Reading an antibody interface with a DUF982 protein

The starting design is an antibody Fv directed at a DUF982 domain-containing protein from the Rhizobium/Agrobacterium group. Every structure here is a computed prediction, and every outcome is an assessment of that modelled interface rather than a measurement.

Target: MPDIIWDIPLTITSDEGPYTINGPKEALHYLENNWPVDCGPLCEAAKVACTAALQPGEEIEESRGAFVRAAIEAENPVLAP

Starting design: VH: QVQLLESGAELARPGASVKLSCKASGYTFTSHYMQWVRQRPGQGLEWIGAISPRSGNTRYSQKFKGKATLTADTSSSTASMQLSSLASEDSAVYYCARLAPAMDYWGQGTSVTVSS VL: DIQMTQSPSSLSASLGGKVTITCKANQDIVRVLAWYQHKPGKGPRLLIYYAKRLHSGISSRFSGSGSGRDYSFSISNLEPEDAATYYCLQMQGYPLTFGGGTKLEIK

Structure prediction before any mutation:
């Protein structure tokens, strides 16, 4: 299967410089393994949206918006390239 | 299986304090916010606040600041809520609930009765 | 604060029927909304999260939809066990807020 990616990737700041997230799979990994703070309600919603985006027939771009909102909740806004 | 077991019913006089507990099992206690919700007789559900057992970070509804104090003990997997300066309007059923992806598992509720 | 207006406050319906309950937010909550069933003496039960996702083990007779400020919840093929009070909960912003509840009676 082709990789499921967003139309426009996101860049998040890390200690080692900019980190690009290309789609819901990478976003889900980051939310689960690299999240810098406690996972609040918007972080949890982003996990739901990213997981759903990996299923056939699901809305992919909704997961991007959900990830942005989770990042704002964590006070680590993301940038589009 | 996820279980949240709340402490037993409380009967208190006005001005007293009570401490309610919520013992978690069946999941990693430190991975999820614990929420607290109340229901007064004949009323709907009200959110009180939340605690991260991992960090100890708390959030409170403005209505409950100064009334409720949330703590968590990771060694016993127990979240607690202390209610202070009790008044009759604090008589209610109090619930704990885990967050993920919503409040997905709830305790059975603890009844608090404040009577003079 | 985000206010949730839930309608109706009470509802009576027949076995095998269908009911729909609504929640309206005073601002966009971007589908960060859950639906709960609450029976006396028990903790609430999560039915639906993220506006439309069924929680594990919940019958597909329960459904949810909506976006923005307007959200709906339906129960089809009503059973006696569906008699309960139903609540929406928004989790887009603190404080978390519930709708006022809808008491469903069967018959």
């Amino acid at each position: 299967m082709p990789d499921i990616i967003w139309d426009i990737p996101l860049t998040i700041t890390s200690d080692e410089g900019p980190y690009t997230i290309n789609g819901p799979k990478e976003a889900l990994h980051y939310l689960e393994n690299n999240w810098p703070v406690d996972c609040g309600p918007l972080c949890e919603a982003a996990k739901v949206a990213c997981t759903a985006a990996l299923q056939p027939g699901e809305e992919i771009e909704e997961s991007r918006g959900a990830f942005v909102r989770a990042a704002i909740e964590a006070e680590n806004p993301v940038l589009a390239p | 299986q996820v279980q949240l077991l709340e402490s037993g019913a409380e009967l208190a006089r006005p001005g007293a304090s009570v401490k309610l507990s919520c013992k978690a099992s069946g999941y990693t206690f430190t991975s999820h916010y614990m929420q607290w919700v109340r229901q007064r007789p004949g009323q709907g559900l009200e959110w009180i606040g939340a605690i991260s057992p991992r960090s100890g970070n708390t959030r409170y509804s403005q209505k409950f600041k100064g009334k409720a104090t949330l703590t968590a003990d990771t060694s016993s997997s127990t979240a607690s809520m202390q209610l202070s300066s009790l008044a009759s309007e604090d008589s209610a059923v109090y619930y704990c609930a885990r967050l993920a992806p919503a409040m997905d598992y709830w305790g059975q509720g603890t009844s608090v009765t404040v009577s003079s | 604060d985000i206010q949730m207006t839930q309608s109706p406050s009470s509802l009576s319906a027949s076995l095998g029927g269908k009911v729909t309950i609504t929640c309206k937010a005073n601002q966009d909550i971007v589908r960060v909304l859950a639906w709960y069933q609450h029976k006396p003496g028990k903790g609430p039960r999560l039915l639906i999260y993220y506006a439309k996702r069924l929680h594990s083990g919940i019958s597909s007779r329960f459904s949810g939809s909506g976006s923005g400020r307007d959200y709906s919840f339906s129960i089809s093929n009503l059973e006696p066990e569906d008699a309960a009070t139903y609540y929406c909960l928004q989790m887009q912003g603190y404080p978390l807020t519930f709708g006022g509840g809808t008491k469903l009676e069967i018959k």

Numbering runs sequentially along each chain, not by an antibody scheme. Binder residues carry the prefix VH or VL; all others belong to the target.

VH covers the target loop from Val37 to Gly40, with CDR-H2 gathered around Asp38. VL lies along the helix from Pro41 to Ala52 and reaches Glu58 in a loop and Glu62 and Arg69 in another helix. Each mutant is compared with the parent sequence, meaning the best design so far.

Problem. In CDR-H2, VH Ser55 hydrogen-bonds to Asp38, and in CDR-L2, VL Arg53 forms a salt bridge with Glu58. Assume VH Ser55Asp and VL Arg53Pro were introduced. Is binding predicted to drop?

Solution. Yes, it is predicted to drop sharply, and the mutant cannot be placed reliably on the target. Aspartate may repel Asp38, while proline removes a charge and constrains the backbone. Either could be responsible.

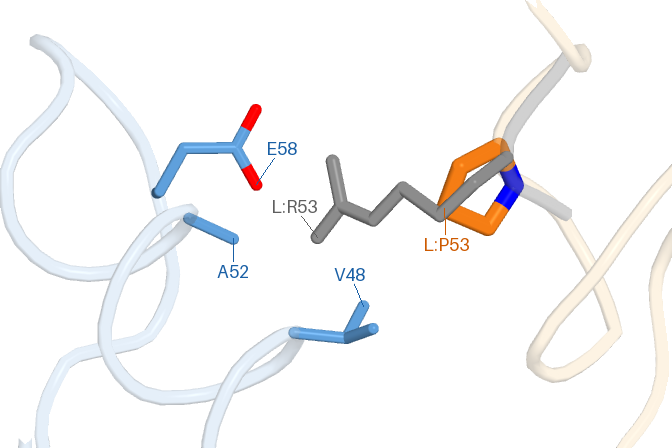
VL Arg53Pro overlaid on the parent pose near Val48, Ala52 and Glu58, with the old side chain gray, the new one orange and target residues blue. Each close-up shows one of several predicted models, with close polar atoms joined by dashes; the text counts only contacts that most of the models share.

Problem. The framework residue VL Tyr49 rests against Val48. Is VL Tyr49Ile predicted to be deleterious to binding?

Solution. Yes, severely so, and no dependable pose emerges. Isoleucine is hydrophobic too, but probably cannot reproduce the ring's reach and flat face.

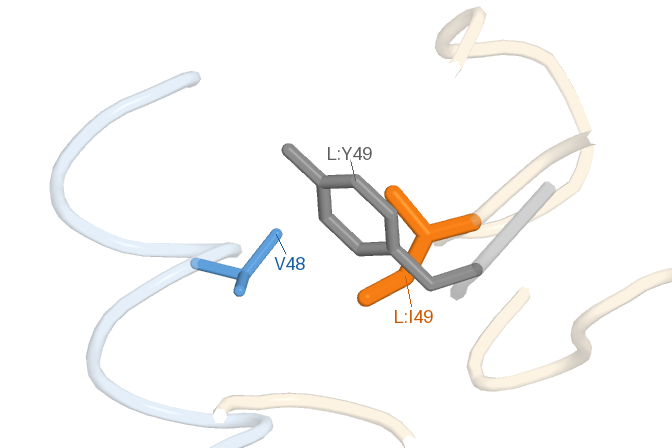
VL Tyr49Ile beside target Val48.

Problem. VL Tyr49 contacts Val48, while VL Met91 in CDR-L3 only grazes Pro41 and Leu42. Comment on whether VL Tyr49Leu with VL Met91Phe favours or disfavours predicted binding.

Solution. The pair strongly disfavours it, leaving the pose uncertain. A second aliphatic replacement fits the idea that VL position 49 needs its ring, although the rigid phenylalanine may also crowd its surroundings.

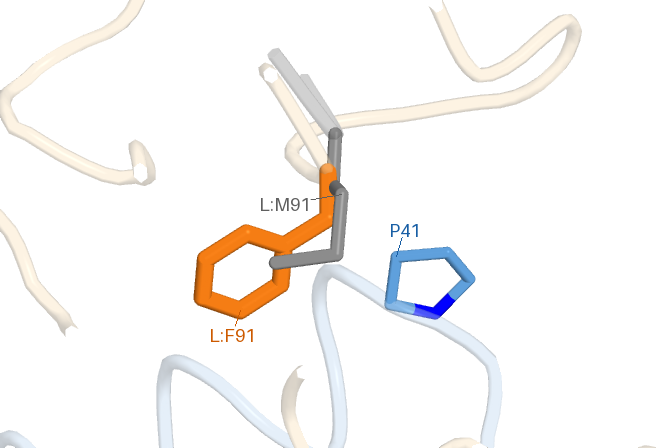
VL Met91Phe overlaid on the parent pose near target Pro41.

Problem. VH Leu99 in CDR-H3 packs against Gly40, Pro41 and Glu44. With VH Leu99Met, is binding predicted to fall?

Solution. Yes, steeply, and the model finds no convincing arrangement. The start of this helix may need leucine's compact, branched shape, which a longer, more flexible chain lacks.

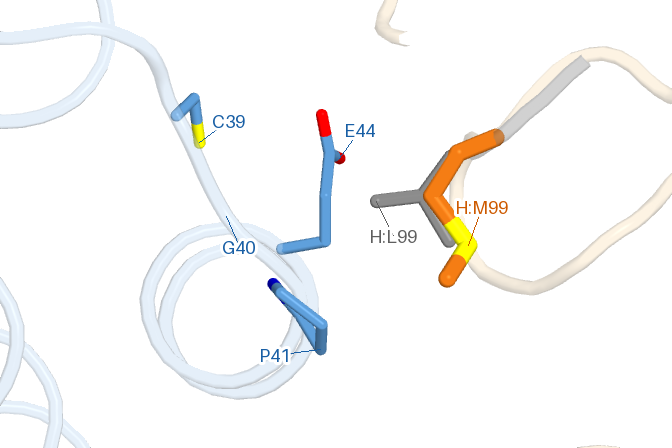
VL and VH are posed as in the parent to show VH Leu99Met near Cys39, Gly40, Pro41 and Glu44.

Problem. VL Val30 in CDR-L1 lies against Arg69. Is VL Val30Tyr expected to be deleterious to binding?

Solution. No, it is predicted to be advantageous, and it joins the parent sequence. Tyrosine contacts the same arginine, probably offering a broader surface and perhaps a cation–π interaction.

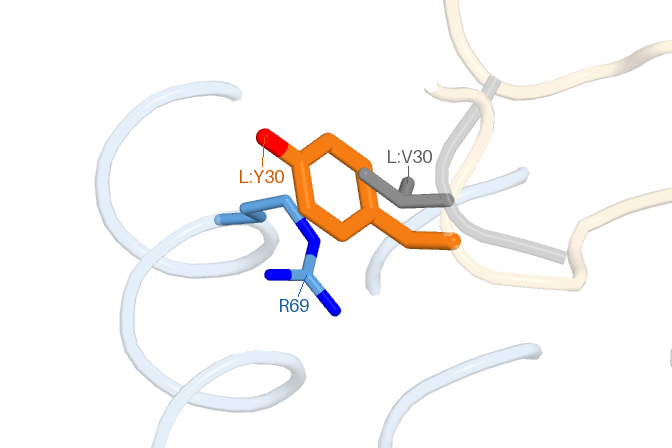
VL Val30Tyr beside target Arg69.

Problem. VL Tyr30 now meets Arg69, and VL Arg53 pairs with Glu58. Do VL Tyr30Val and VL Arg53Asn together favour or disfavour predicted binding?

Solution. They disfavour it heavily. Valine still touches Arg69, but asparagine loses the salt bridge and merely brushes Val48. Undoing the tyrosine gain plausibly explains part of the loss; the asparagine's share is not isolated.

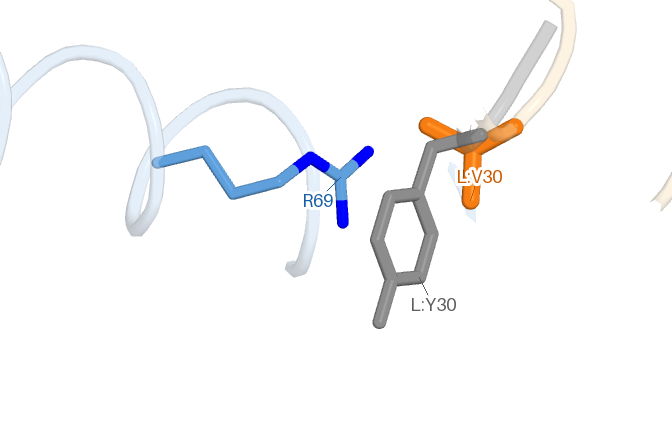
VL Tyr30Val beside target Arg69.

Problem. VH Leu99 contacts Gly40 and Pro41, and VL Tyr94 in CDR-L3 also covers Pro41. Assume VH Leu99Phe and VL Tyr94Ser were introduced. Is binding predicted to drop?

Solution. Yes, a large drop is predicted, with no trustworthy pose. Phenylalanine may be too bulky and serine too small, so either could spoil the fit around Pro41.

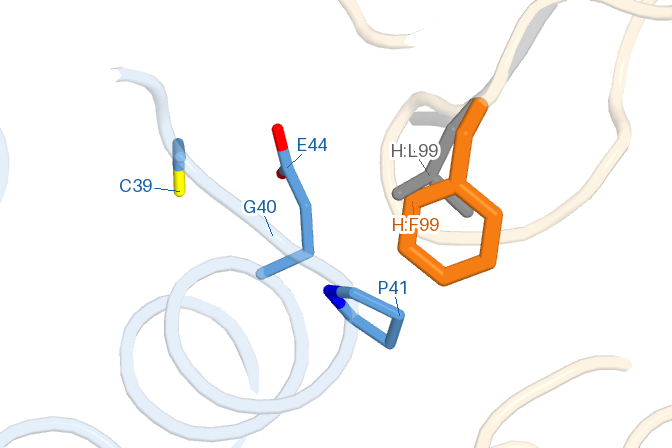
VH Leu99Phe overlaid on the parent pose near Cys39, Gly40, Pro41 and Glu44.

Problem. VL Tyr30 rests on Arg69, and VL Arg53 bridges to Glu58. Is VL Tyr30Arg with VL Arg53Ala deleterious to predicted binding?

Solution. Yes, markedly. The new arginine packs against Arg69, bringing like charges together. Alanine makes no lasting target contact, and VL Tyr50 loses its packing on Glu62. Repulsion is a plausible cause, though the substitutions cannot be separated.

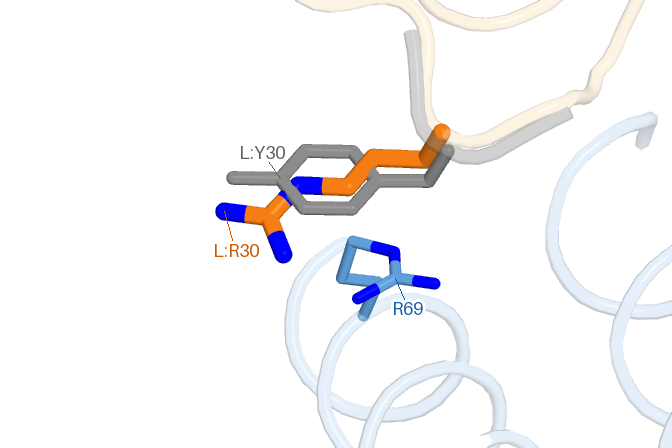
VL Tyr30Arg beside target Arg69.

Problem. Comment on whether VL Arg53Val alone, replacing the salt-bridge partner of Glu58, favours or disfavours predicted binding.

Solution. It does neither, so the parent sequence stays. Valine only skims Val48, and VH Arg54 loses its hydrogen bond to the Val37 backbone. The salt bridge appears dispensable, which casts suspicion on the substitutions that accompanied earlier changes here, without clearing proline, asparagine or alanine.

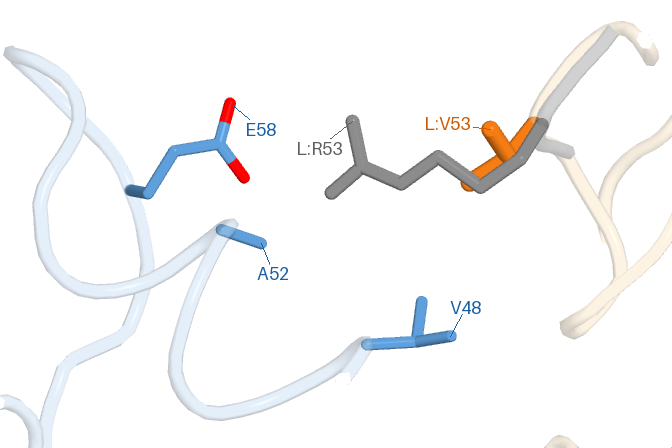
VL Arg53Val near target Val48, Ala52 and Glu58.

Problem. VH Tyr33 in CDR-H1 lies over Asp38, Cys39 and Gly40, while VH Ala100 in CDR-H3 just reaches Glu44. Given VH Tyr33Phe and VH Ala100Leu, is binding predicted to weaken?

Solution. Yes, greatly. Phenylalanine keeps the old contacts, leucine packs against Cys39 and Glu44, and VL Arg53 and VL Met91 gain packing on Val48 and Pro41 respectively. However, packing is lost between VH Ser52 and Asp38 and between VL Tyr49 and Val48, as is the bond from VH Arg54 to Val37. Added bulk may shift the whole Fv, though the missing hydroxyl could also matter.

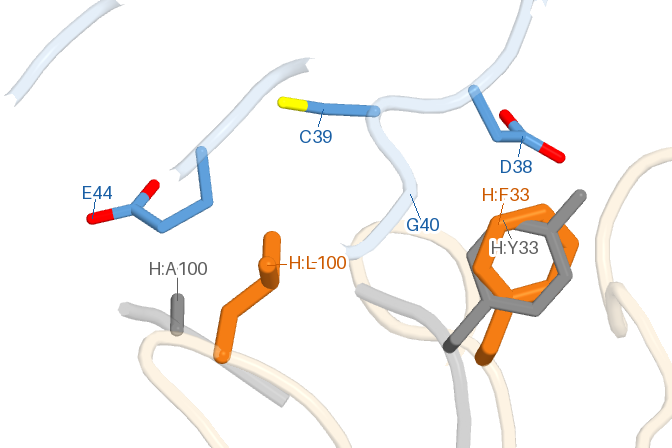
VH Tyr33Phe and VH Ala100Leu near target Asp38, Cys39, Gly40 and Glu44.

Problem. VL Arg53 still pairs with Glu58. Is VL Arg53Tyr predicted to harm binding?

Solution. No, it is predicted to help, and it is carried forward. Tyrosine packs against Val48, although VH Arg54 again lets go of the Val37 backbone. The ring presumably covers hydrophobic surface that valine was too short to use.

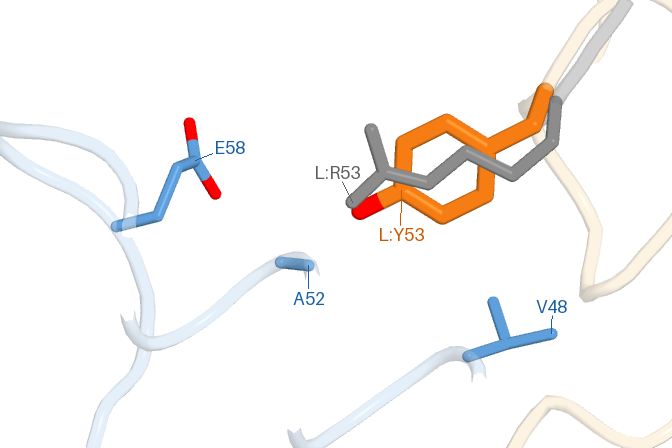
VL Arg53Tyr near target Val48, Ala52 and Glu58.

Problem. VL Tyr50 in CDR-L2 packs against Ala45, Val48, Ala49 and Glu62, and hydrogen-bonds to that glutamate. Does VL Tyr50Leu favour or disfavour predicted binding?

Solution. It disfavours it. Leucine retains Ala45 and Val48 but misses Ala49 and Glu62. Elsewhere, VH Pro101 gains packing on Val48 and VH Ala100 loses packing on Glu44. Tyrosine seems suited to spanning both helices, with its ring on one and its hydroxyl at the other.

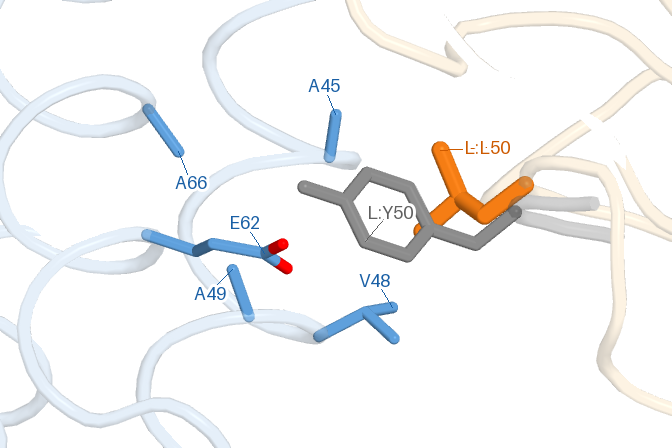
VL Tyr50Leu near target Ala45, Val48, Ala49, Glu62 and Ala66.

Problem. VH Ser55 donates a hydrogen bond to Asp38. Assume VH Ser55Thr were introduced. Is binding predicted to drop?

Solution. No, it is predicted to stay level, and serine is retained. Threonine preserves the bond and adds packing against Asp38, suggesting that the hydroxyl matters more than an extra methyl.

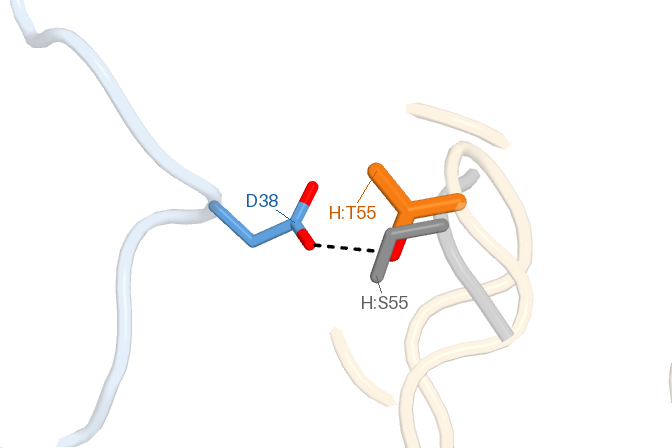
VH Ser55Thr beside target Asp38.

Problem. VL Val32 in CDR-L1 sits against Leu42 and Ala45. Is VL Val32Tyr deleterious to predicted binding?

Solution. Yes, very much so, and the pose becomes unreliable. Valine probably fills a tight space against the helix that cannot hold a ring.

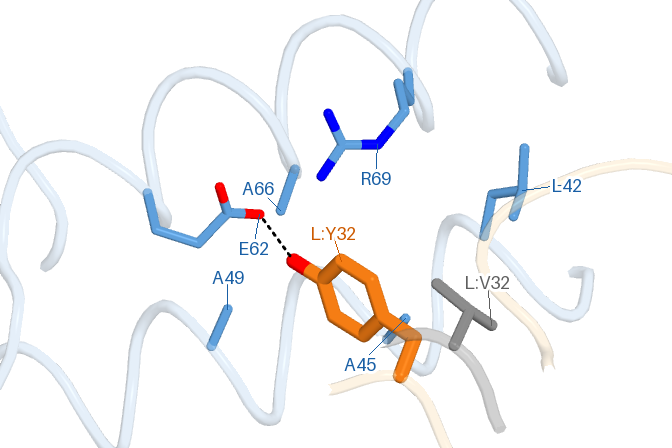
VL Val32Tyr near target Leu42, Ala45, Ala49, Glu62, Ala66 and Arg69.

Problem. VH Leu99 touches Gly40, Pro41 and Glu44, and VL Tyr30 touches Arg69. Comment on the predicted effect of VH Leu99Phe with VL Tyr30Val.

Solution. The pair strongly disfavours binding in the model, which settles on no clear pose. Designs with valine at VL position 30 have held a pose before, whereas no mutant replacing VH Leu99 has. Phenylalanine is therefore the likelier culprit, though it is not tested alone.

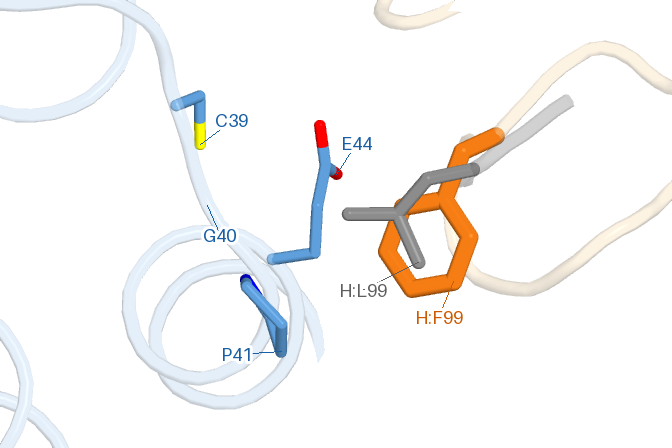
VH Leu99Phe near target Cys39, Gly40, Pro41 and Glu44.

Problem. VH Pro101 in CDR-H3 lightly touches Glu44 and Val48, and VL Gln92 in CDR-L3 packs against Leu42. Assume VH Pro101Gly and VL Gln92Phe were introduced. Is binding predicted to drop?

Solution. No, it is predicted to rise, and both substitutions are kept. Glycine, which has the backbone NH that proline lacks, hydrogen-bonds to Glu44, while phenylalanine contacts both Leu42 and Arg69. New hydrogen bonds join VH His32 to Glu44 and VH Asn57 to Asp38, and VL Tyr53 reaches Ala52. VH Leu99 loses packing on Gly40, and VH Ala100 on Glu44. Both substitutions make chemical sense, but neither can be credited separately.

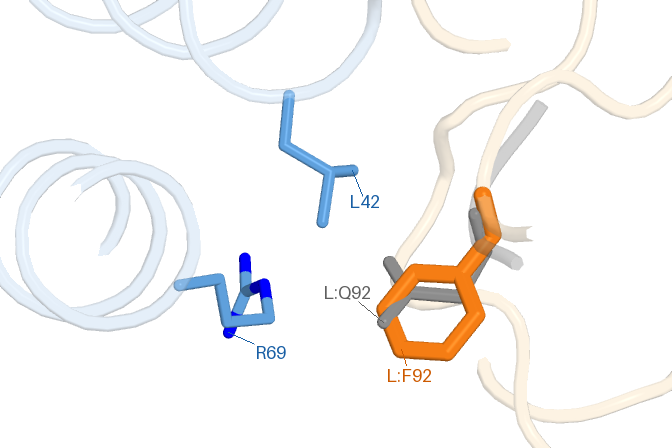
VL Gln92Phe near target Leu42 and Arg69.

This mutant is the best design overall, combining VH Pro101Gly with VL Val30Tyr, VL Arg53Tyr and VL Gln92Phe. It is predicted to bind far better than the start, with a confidently modelled interface.

Final design: VH: QVQLLESGAELARPGASVKLSCKASGYTFTSHYMQWVRQRPGQGLEWIGAISPRSGNTRYSQKFKGKATLTADTSSSTASMQLSSLASEDSAVYYCARLAGAMDYWGQGTSVTVSS VL: DIQMTQSPSSLSASLGGKVTITCKANQDIYRVLAWYQHKPGKGPRLLIYYAKYLHSGISSRFSGSGSGRDYSFSISNLEPEDAATYYCLQMFGYPLTFGGGTKLEIK

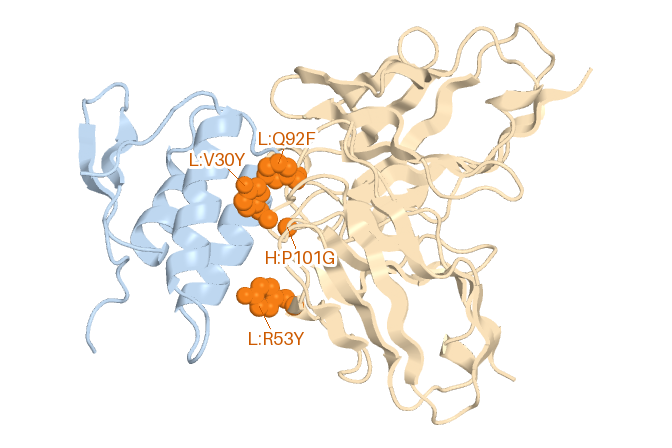
The final complex, with the target pale blue, the binder pale orange and side chains that differ from the start as orange spheres.

For this target, the predictions favour hydrogen-bond donors at the acidic residues under VH. Asp38 is held by VH Ser52, VH Arg54, VH Asn57 and a small hydroxyl residue at VH position 55, with VH Tyr33 covering the loop. Glu44 accepts bonds from VH His32 and the VH Gly101 backbone.

Along the helices, the predictions favour aromatic rings where there is room: VL Tyr49, VL Tyr50 and VL Tyr53 around Val48, VL Tyr30 and VL Phe92 at Arg69, and VL Tyr94 at Pro41. Tyrosine also supplies hydrogen bonds, from VL position 50 to Glu62 and from VL position 53 to Glu58, which pairs with VL Lys52 in the final model. The apparently tighter sites prefer compact, branched side chains, VH Leu99 and VL Val32.

The predictions argue against reshaping those two residues or trading VL Tyr49 or VL Tyr50 for aliphatic ones. More tentatively, since the evidence comes from paired substitutions, they discourage extra bulk at VH position 100 and like charges beside Asp38 or Arg69.